Student: The target is a nicotinamide N-methyltransferase-like protein from Gnathostomata: MEIGFSDGDYYEEKFDSRVFLETYFNSTFGHRQENEFLAFTLKNLVNVFSSGPKFRRLLEIGSGPCLHFALCASGHATEMVLSDFVPSNCQEIELWLKNDAGAFDWSHFAKLVCELEGNREKWTEKERKLRDSIKQVLRCDVNQTNPLDPVELEPVDCLMTSLCLEVACKDKAAYCAALRNVTALLKPGGVLIMNGVLNQTFYTVNNHKFSCVKFDQAFLRNILKEVGYEIEQLEIFDGLDKSQNTLSDFNAIFFLVAQKNKNAPC

The starting nanobody, numbered sequentially along its chain, is: QVQLVESGGGLVQAEGSLRLSCLVSGDKFNRFAAGWYRQAPGKQREFVARIYTQGLTDYADSVRGRFTISKDNSKKTLYLQMGSLQPEDTAVYYCRLSLLTSYWGQGTQVTVSS

Predicted starting complex, target first:
């Protein structure tokens, strides 16, 4: 059964940030597929950040209410900017930054990230460094030429995005345009880290379905090249057990690292 | 400390075949994407092929279907099987490991005569 495009008004009305966190990011994880998705993602993120130079400034586009990407980047970027379309998602991040008693507990992810780095006992320091590094939490709309409008941010060294463009866009043409919009926020020679799903048409939060642009690996590779990236890392995981998944319909997950061409002339 | 040593270059007739090897010292081979680049005289270095850590591959359009990249994790060796070679494939071929930071070999000369 096909669903129509989930626009911004639908997201503001129906997307429940805390239910999303409890559904997909609970300490015990949900069903087995969610555990495999997060394990794949965190392992790849830790490998990327442990392997390269420290970034001066890093931007996350479409963070949702989530800190697991930012936790992996903690200690590997001097300054971070997080951003999302849904105001309640930004509010969840702000609660955590203030160390508010009502904040979602990310300590199980901080511990896991530190364990993958070989220093599980340093998870409180990981959280403190992250709070020090996040300088802003901004509204973003990837369908605008400047996704951070009205904020004029200098281009960053590293851009991270996960599960954002495919849900923010009504079709592949809009996906391509959105990718160009966020790419303008990245310096020439800068690093894109992208994580997402292949062949997904929907996902579910609090019994509401949200649309997703369906695409495969060939489309993804082609559009990144067309926009001006060279893919440095591409990992696909398609061994997921889907037998009990009623929340979404993707058939594989991807993780990639790409570099924006330094010599992309006008 | 990572060192990359290419071998297998040489002179070959057009339509011939050649297999390049790249031996990687150190413990980074399984953590990095690995690839081949080439540089012809007077030209900029260009991408040839890449194999990602879990086995996916990518090729330049000019070599797709003629070249095959592979690796042997136990030997820490990257390979490039080159077939249907043409004079335009003449270049120094470089092995590369890369994830945010690039490590390069010294290069091996491949010359394709008509």
């Amino acid at each position: 059964m096909e669903i129509g495009f989930s626009d911004g008004d639908y997201y503001e009305e129906k997307f429940d940030s805390r239910v999303f966190l409890e559904t997909y990011f609970n300490s015990t994880f949900g069903h087995r597929q969610e555990n495999e998705f997060l394990a794949f993602t965190l392992k790849n993120l830790v490998n990327v950040f442990s392997s390269g130079p420290k970034f001066r400034r890093l931007l996350e586009i479409g963070s949702g209410p989530c800190l697991h990407f930012a936790l992996c980047a903690s200690g590997h970027a001097t300054e971070m900017v997080l951003s999302d379309f849904v105001p309640s998602n930004c509010q969840e991040i702000e609660l955590w930054l203030k160390n508010d008693a009502g904040a979602f507990d990310w300590s199980h992810f901080a511990k896991l990230v530190c364990e993958l780095e070989g220093n599980r006992e340093k998870w409180t320091e990981k959280e403190r460094k992250l709070r020090d590094s996040i300088k802003q939490v901004l509204r973003c709309d990837v369908n605008q030429t400047n996704p951070l409008d009205p904020v004029e941010l200098e281009p960053v060294d590293c851009l991270m995005t996960s599960l954002c463009l495919e849900v923010a866009c009504k079709d592949k043409a809009a996906y391509c345009a959105a990718l160009r919009n966020v790419t303008a926020l990245l310096k020439p020679g800068g690093v894109l880290i992208m994580n997402g799903v292949l062949n997904q048409t929907f996902y579910t939060v609090n019994n509401h379905k949200f649309s997703c642009v369906k695409f495969d690996q060939a489309f993804l590779r082609n559009i990144l090249k067309e926009v001006g990236y060279e893919i440095e890392q591409l990992e696909i995981f398609d061994g997921l057990d889907k037998s009990q998944n009623t929340l979404s319909d993707f058939n594989a997950i991807f993780f990639l690292v790409a570099q924006k061409n330094k010599n992309a002339p006008c | 400390q990572v060192q990359l040593v290419e071998s297998g270059g040489g002179l070959v007739q057009a339509e011939g075949s050649l297999r390049l090897s790249c031996l990687v010292s150190g413990d980074k081979f399984n953590r990095f994407a690995a690839g081949w680049y080439r540089q012809a005289p007077g030209k900029q270095r260009e991408f040839v092929a890449r194999i990602y850590t879990q086995g996916l591959t990518d090729y330049a359009d000019s070599v797709r279907g003629r070249f095959t990249i592979s690796k042997d994790n136990s030997k820490k060796t990257l390979y490039l099987q080159m077939g249907s070679l043409q004079p335009e494939d003449t270049a120094v071929y470089y092995c590369r490991l890369s994830l945010l930071t690039s490590y390069w070999g010294q290069g091996t000369q491949v010359t394709v005569s008509s």

Tutor: All structures and outcomes here are computational, so a structure prediction model, rather than an assay, judges each variant.

Student: What does Y52F in the binder's CDR2 do?

Tutor: Y52 lies against the target's strand from I231 to L234 and hydrogen-bonds to the I231 backbone. The variant is predicted to bind more tightly and becomes the baseline. F52 keeps the packing but loses that bond. Binder residues Y37, T53 and S98 also lose hydrogen bonds, while R31 and L100 gain packing. The ring probably matters more here than the hydroxyl, which is costly to bury.

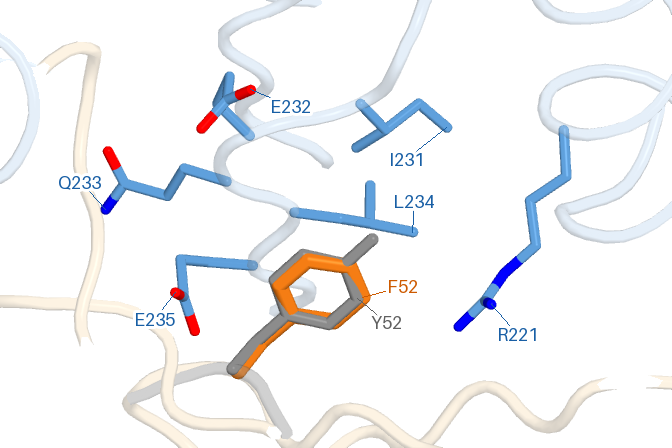
Y52F beside target residues I231 to E235, with the old side chain gray, the new one orange and the target's residues blue. Each close-up shows one of several predicted models, with close polar atoms joined by dashes; the text counts only contacts that most of the models share.

Student: What about R96F in CDR3?

Tutor: R96 forms a salt bridge with the target's E232. This variant is expected to be a much weaker binder. F96 finds no steady contact, although the binder's S98 regains a hydrogen bond to E232. A phenyl ring cannot balance a carboxylate's charge, which likely explains the loss.

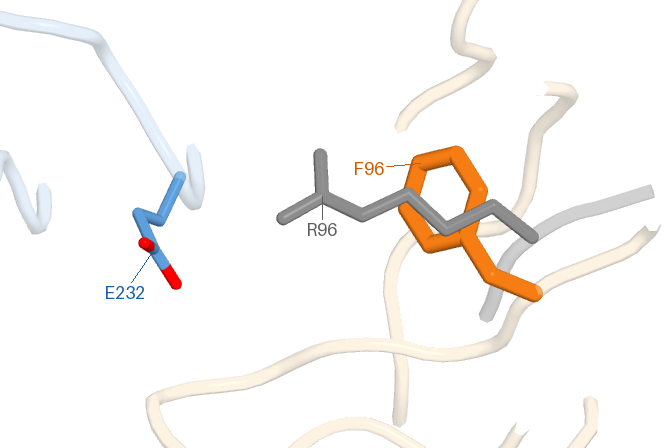
R96F with the target's E232.

Student: How does L56S in CDR2 fare?

Tutor: L56 packs against the target's L234 and I236. With serine, the modelled interaction gets weaker. S56 only grazes target residues Q217 and R221, and seems too small and polar to cover the hydrophobic pair.

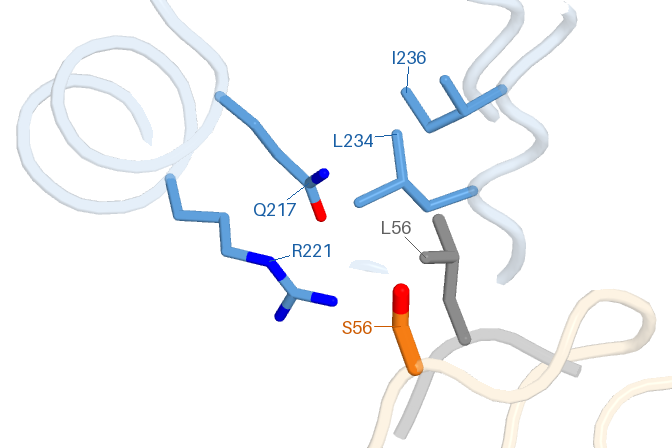
L56S with target residues Q217, R221, L234 and I236.

Student: And L100F, in CDR3?

Tutor: In the baseline, L100 touches the target's P53, V191 and V257. The variant comes out behind in the prediction. F100 keeps P53 and V191, loses V257, and reaches V48, G52 and F55. Elsewhere, the binder's S98 bonds to target E232, and its R31 stops packing against target N47. The contacts don't clearly explain the result, though a rigid ring may fit less comfortably than leucine.

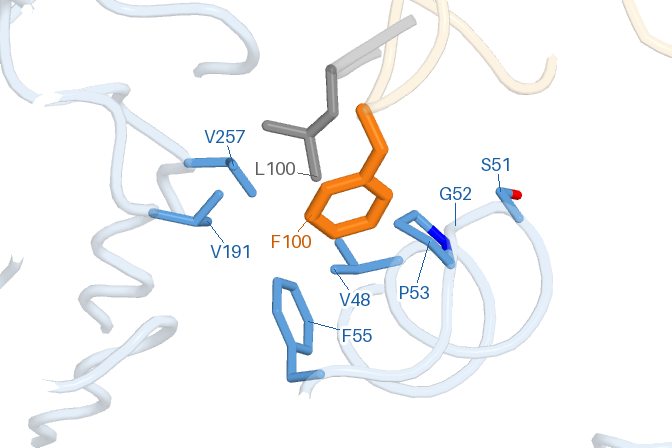
L100F among target residues including V48, P53, F55, V191 and V257.

Student: What happens with L56R?

Tutor: This again replaces the leucine resting on the target's L234 and I236. The variant is predicted to bind far more weakly, and the model cannot place it reliably, so there are no new contacts to read. Plausibly, a positive charge suits neither that hydrophobic patch nor the target's nearby R221.

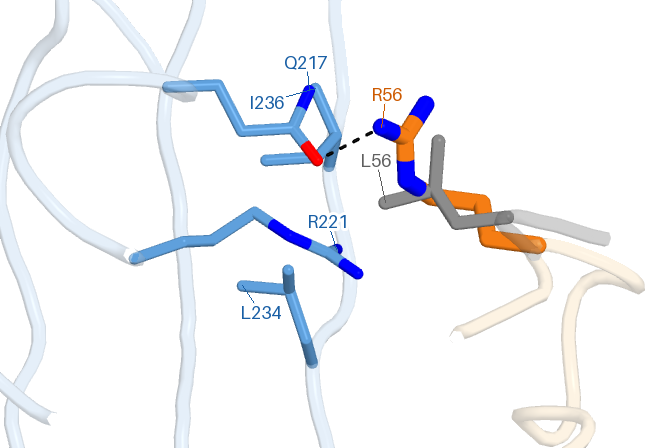
L56R with target residues Q217, R221, L234 and I236.

Student: How about L99F in CDR3?

Tutor: L99 nestles against the target's N47, V48 and Q233. The modelled interaction gets much weaker, with no trustworthy binding pose. That leaves the cause uncertain, but this space between a target helix and strand may be too tight for a ring.

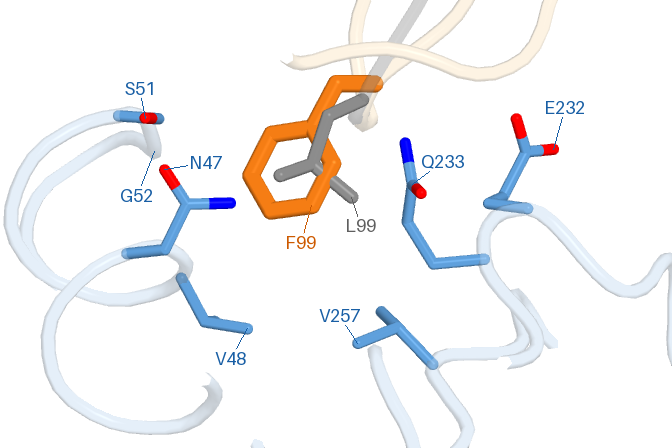
L99F among target residues including N47, V48, Q233 and V257.

Student: What does T53I do in CDR2?

Tutor: T53 hydrogen-bonds to the target's E235 through both its backbone and its side chain. The variant comes out ahead in the prediction and is the new baseline. I53 keeps the backbone bond and packs against the target's Q233 and E235, while the binder's R31 loses its packing on N47. Glutamine and glutamate have nonpolar stems, and covering them may be worth more than the hydroxyl's bond.

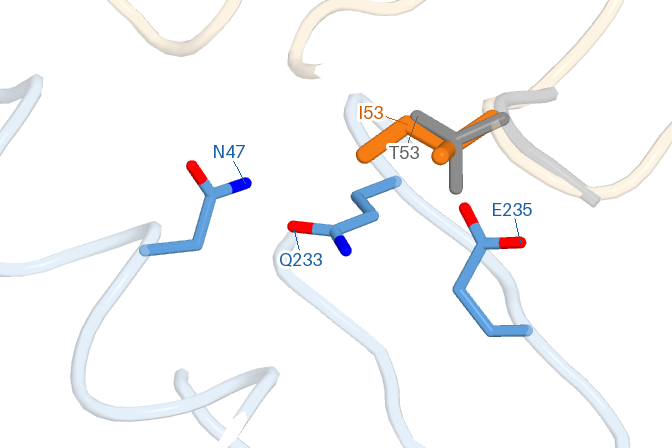
T53I with target residues N47, Q233 and E235.

Student: What about R50K/L99I together?

Tutor: R50, in CDR2, forms a salt bridge with the target's E230 and a hydrogen bond to the I231 backbone. L99 touches the target's N47, V48, S51 and Q233. The variant is expected to be a stronger binder, so both mutations join the baseline.

K50 keeps the backbone bond and pairs with E232 instead, while I99 packs against V48 and V257. The binder's D58 gains a salt bridge to target K225, and its L100 trades V257 for V48 and F55. The interface may settle into a closer fit, but neither mutation can be credited alone.

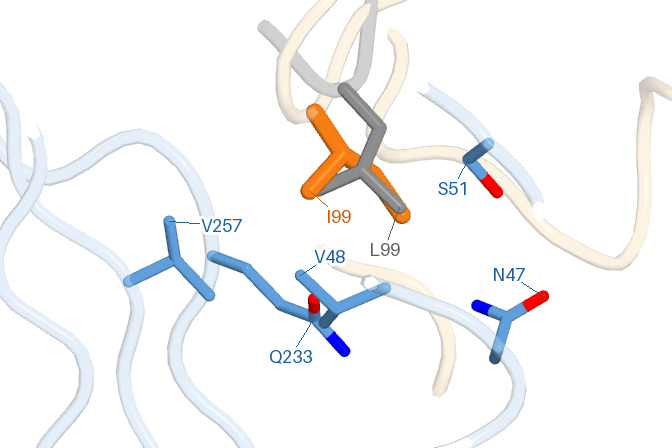
The L99I mutation of R50K/L99I, with target residues N47, V48, S51, Q233 and V257.

Student: And K50R/Q54N, both in CDR2?

Tutor: K50 bonds to the target's I231 backbone and E232 side chain. Q54 packs against the target's E235 and hydrogen-bonds to it through its own backbone. This variant comes out far behind in the prediction. R50 pairs with E230 again and keeps the I231 bond, N54 makes the same contacts as Q54, and the binder's D58 gains a salt bridge to target R221. These contacts don't account for so large a drop, and either mutation could be responsible.

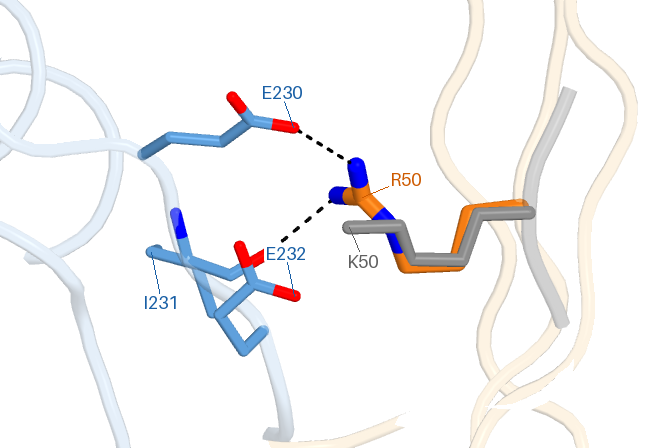
The K50R mutation of K50R/Q54N, with target residues E230, I231 and E232.

Student: How does F52D/L100K turn out?

Tutor: F52 covers the target's I231 to L234, and L100 sits against its V48, G52, F55 and V191. The variant is predicted to bind much more weakly, and no dependable pose emerges. Both mutations replace hydrophobic packing with a charge, and D52 would also lie near the target's acidic E232. Either could do harm, but their effects cannot be separated.

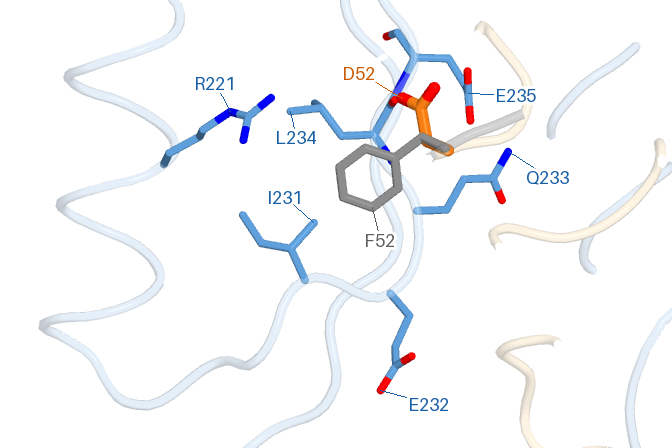
The F52D mutation of F52D/L100K, laid onto the baseline's pose, with target residues R221 and I231 to E235.

Student: What about F32L/L56K?

Tutor: F32, in CDR1, rests on the target's S51, and L56 on its L234 and I236. This is expected to be a far weaker binder, and the model settles on no convincing complex. Lysine may clash with the patch much as arginine seemed to, though losing the F32 ring could also contribute.

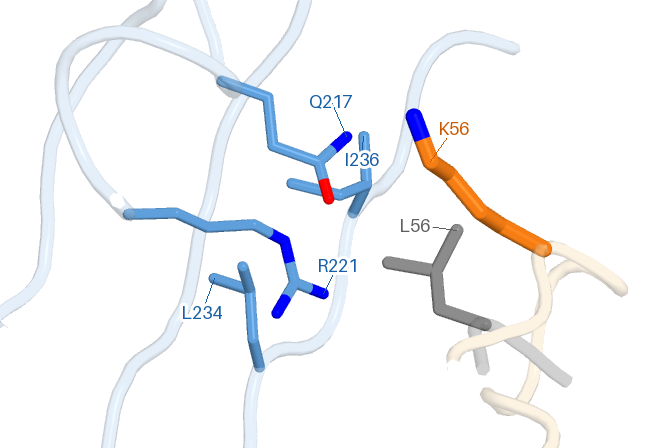
The L56K mutation of F32L/L56K, with target residues Q217, R221, L234 and I236.

Student: What does D58N in CDR2 do?

Tutor: D58 holds a salt bridge with the target's K225. The modelled interaction gets far weaker. N58 loses that bridge and only brushes the target's R221. Since asparagine is nearly the same size as aspartate, the negative charge is probably what counts beside these two basic helix residues.

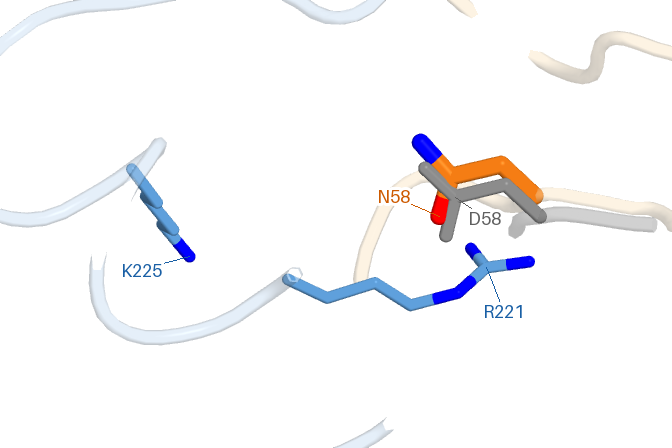
D58N with target residues R221 and K225.

Student: And R96T?

Tutor: R96 still pairs with the target's E232 in the baseline. The variant is predicted to bind more weakly, and T96 makes no lasting contact. Threonine and phenylalanine both give up the salt bridge, which suggests this position needs reach and positive charge.

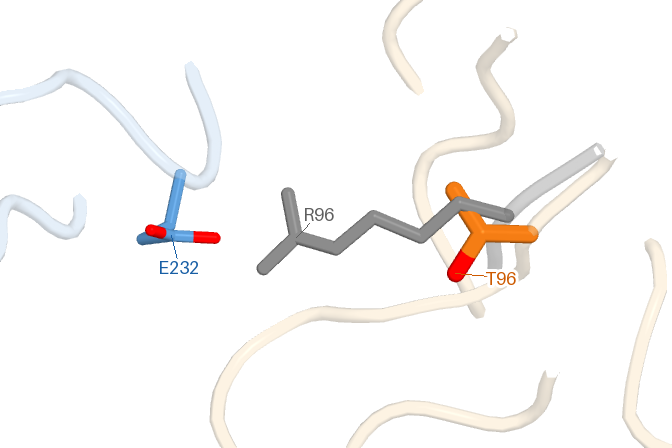
R96T with the target's E232.

Student: How does F32P fare?

Tutor: It replaces the ring lying against the target's S51. The variant comes out far behind in the prediction, without a reliable pose. Proline removes aromatic packing and restricts the backbone, so it may distort CDR1, where the binder's neighboring R31 also contacts the target.

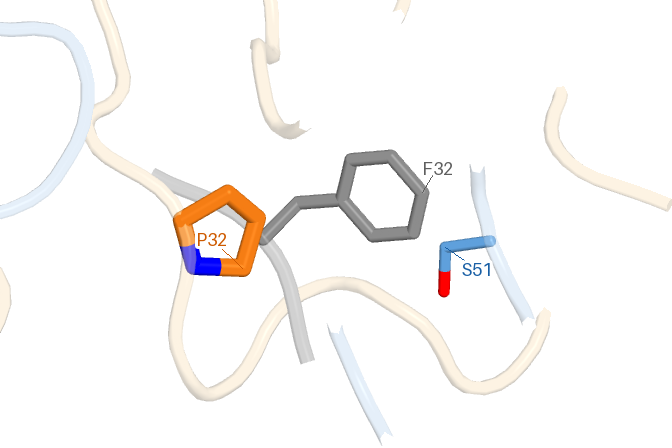
F32P with the target's S51.

Student: What about A33T in CDR1?

Tutor: A33 makes only glancing contact with the target's E232. The variant is expected to be a stronger binder and becomes the baseline. T33 hydrogen-bonds to the E232 backbone, while the binder's K50 loses its salt bridge to that residue. A small hydroxyl-bearing side chain seems well placed to satisfy the exposed edge of the strand.

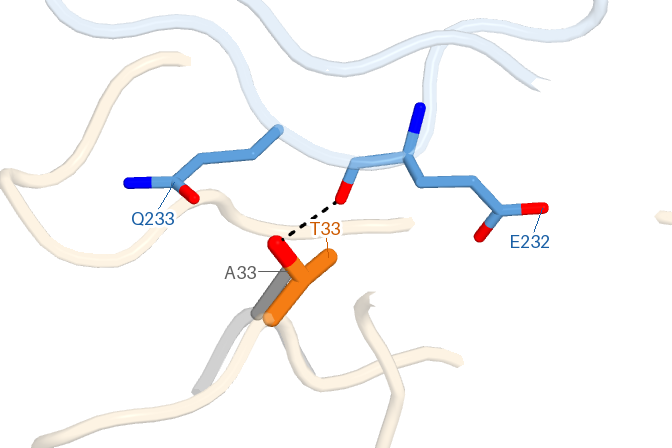
A33T with target residues E232 and Q233.

Student: Which design is best overall?

Tutor: The one carrying A33T/R50K/Y52F/T53I/L99I, which is predicted to bind far more tightly than the start, with a confidently modelled interface: QVQLVESGGGLVQAEGSLRLSCLVSGDKFNRFTAGWYRQAPGKQREFVAKIFIQGLTDYADSVRGRFTISKDNSKKTLYLQMGSLQPEDTAVYYCRLSILTSYWGQGTQVTVSS

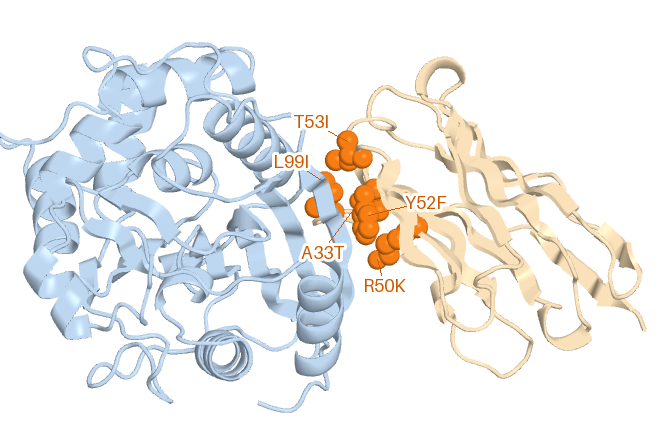
The final complex, with the target pale blue, the binder pale orange and the side chains that differ from the start as orange spheres.

Student: So what does this target want from a binder?

Tutor: The predictions favor nonpolar cover along the target's strand from I231 to I236, supplied by the binder's F52, I53 and L56. Hydrogen bonds complete that fit, from T33 and K50 to the strand's backbone, and from the backbones of I53 and Q54 to target E235.

They also favor matched charges. In the best design, the binder's K50 pairs with target E230, R96 with both E230 and E232, and D58 with K225. Around the target's V48, branched aliphatic side chains at binder positions 99 and 100 do better than phenylalanine. The binder's R31 and F32 hold the target helix at N47, S50 and S51.

The predictions argue against removing the charge at binder position 58 or 96, putting serine or arginine at 56, or placing proline at 32. Charges at 52 and 100 also look risky, although that evidence comes only from a double mutation.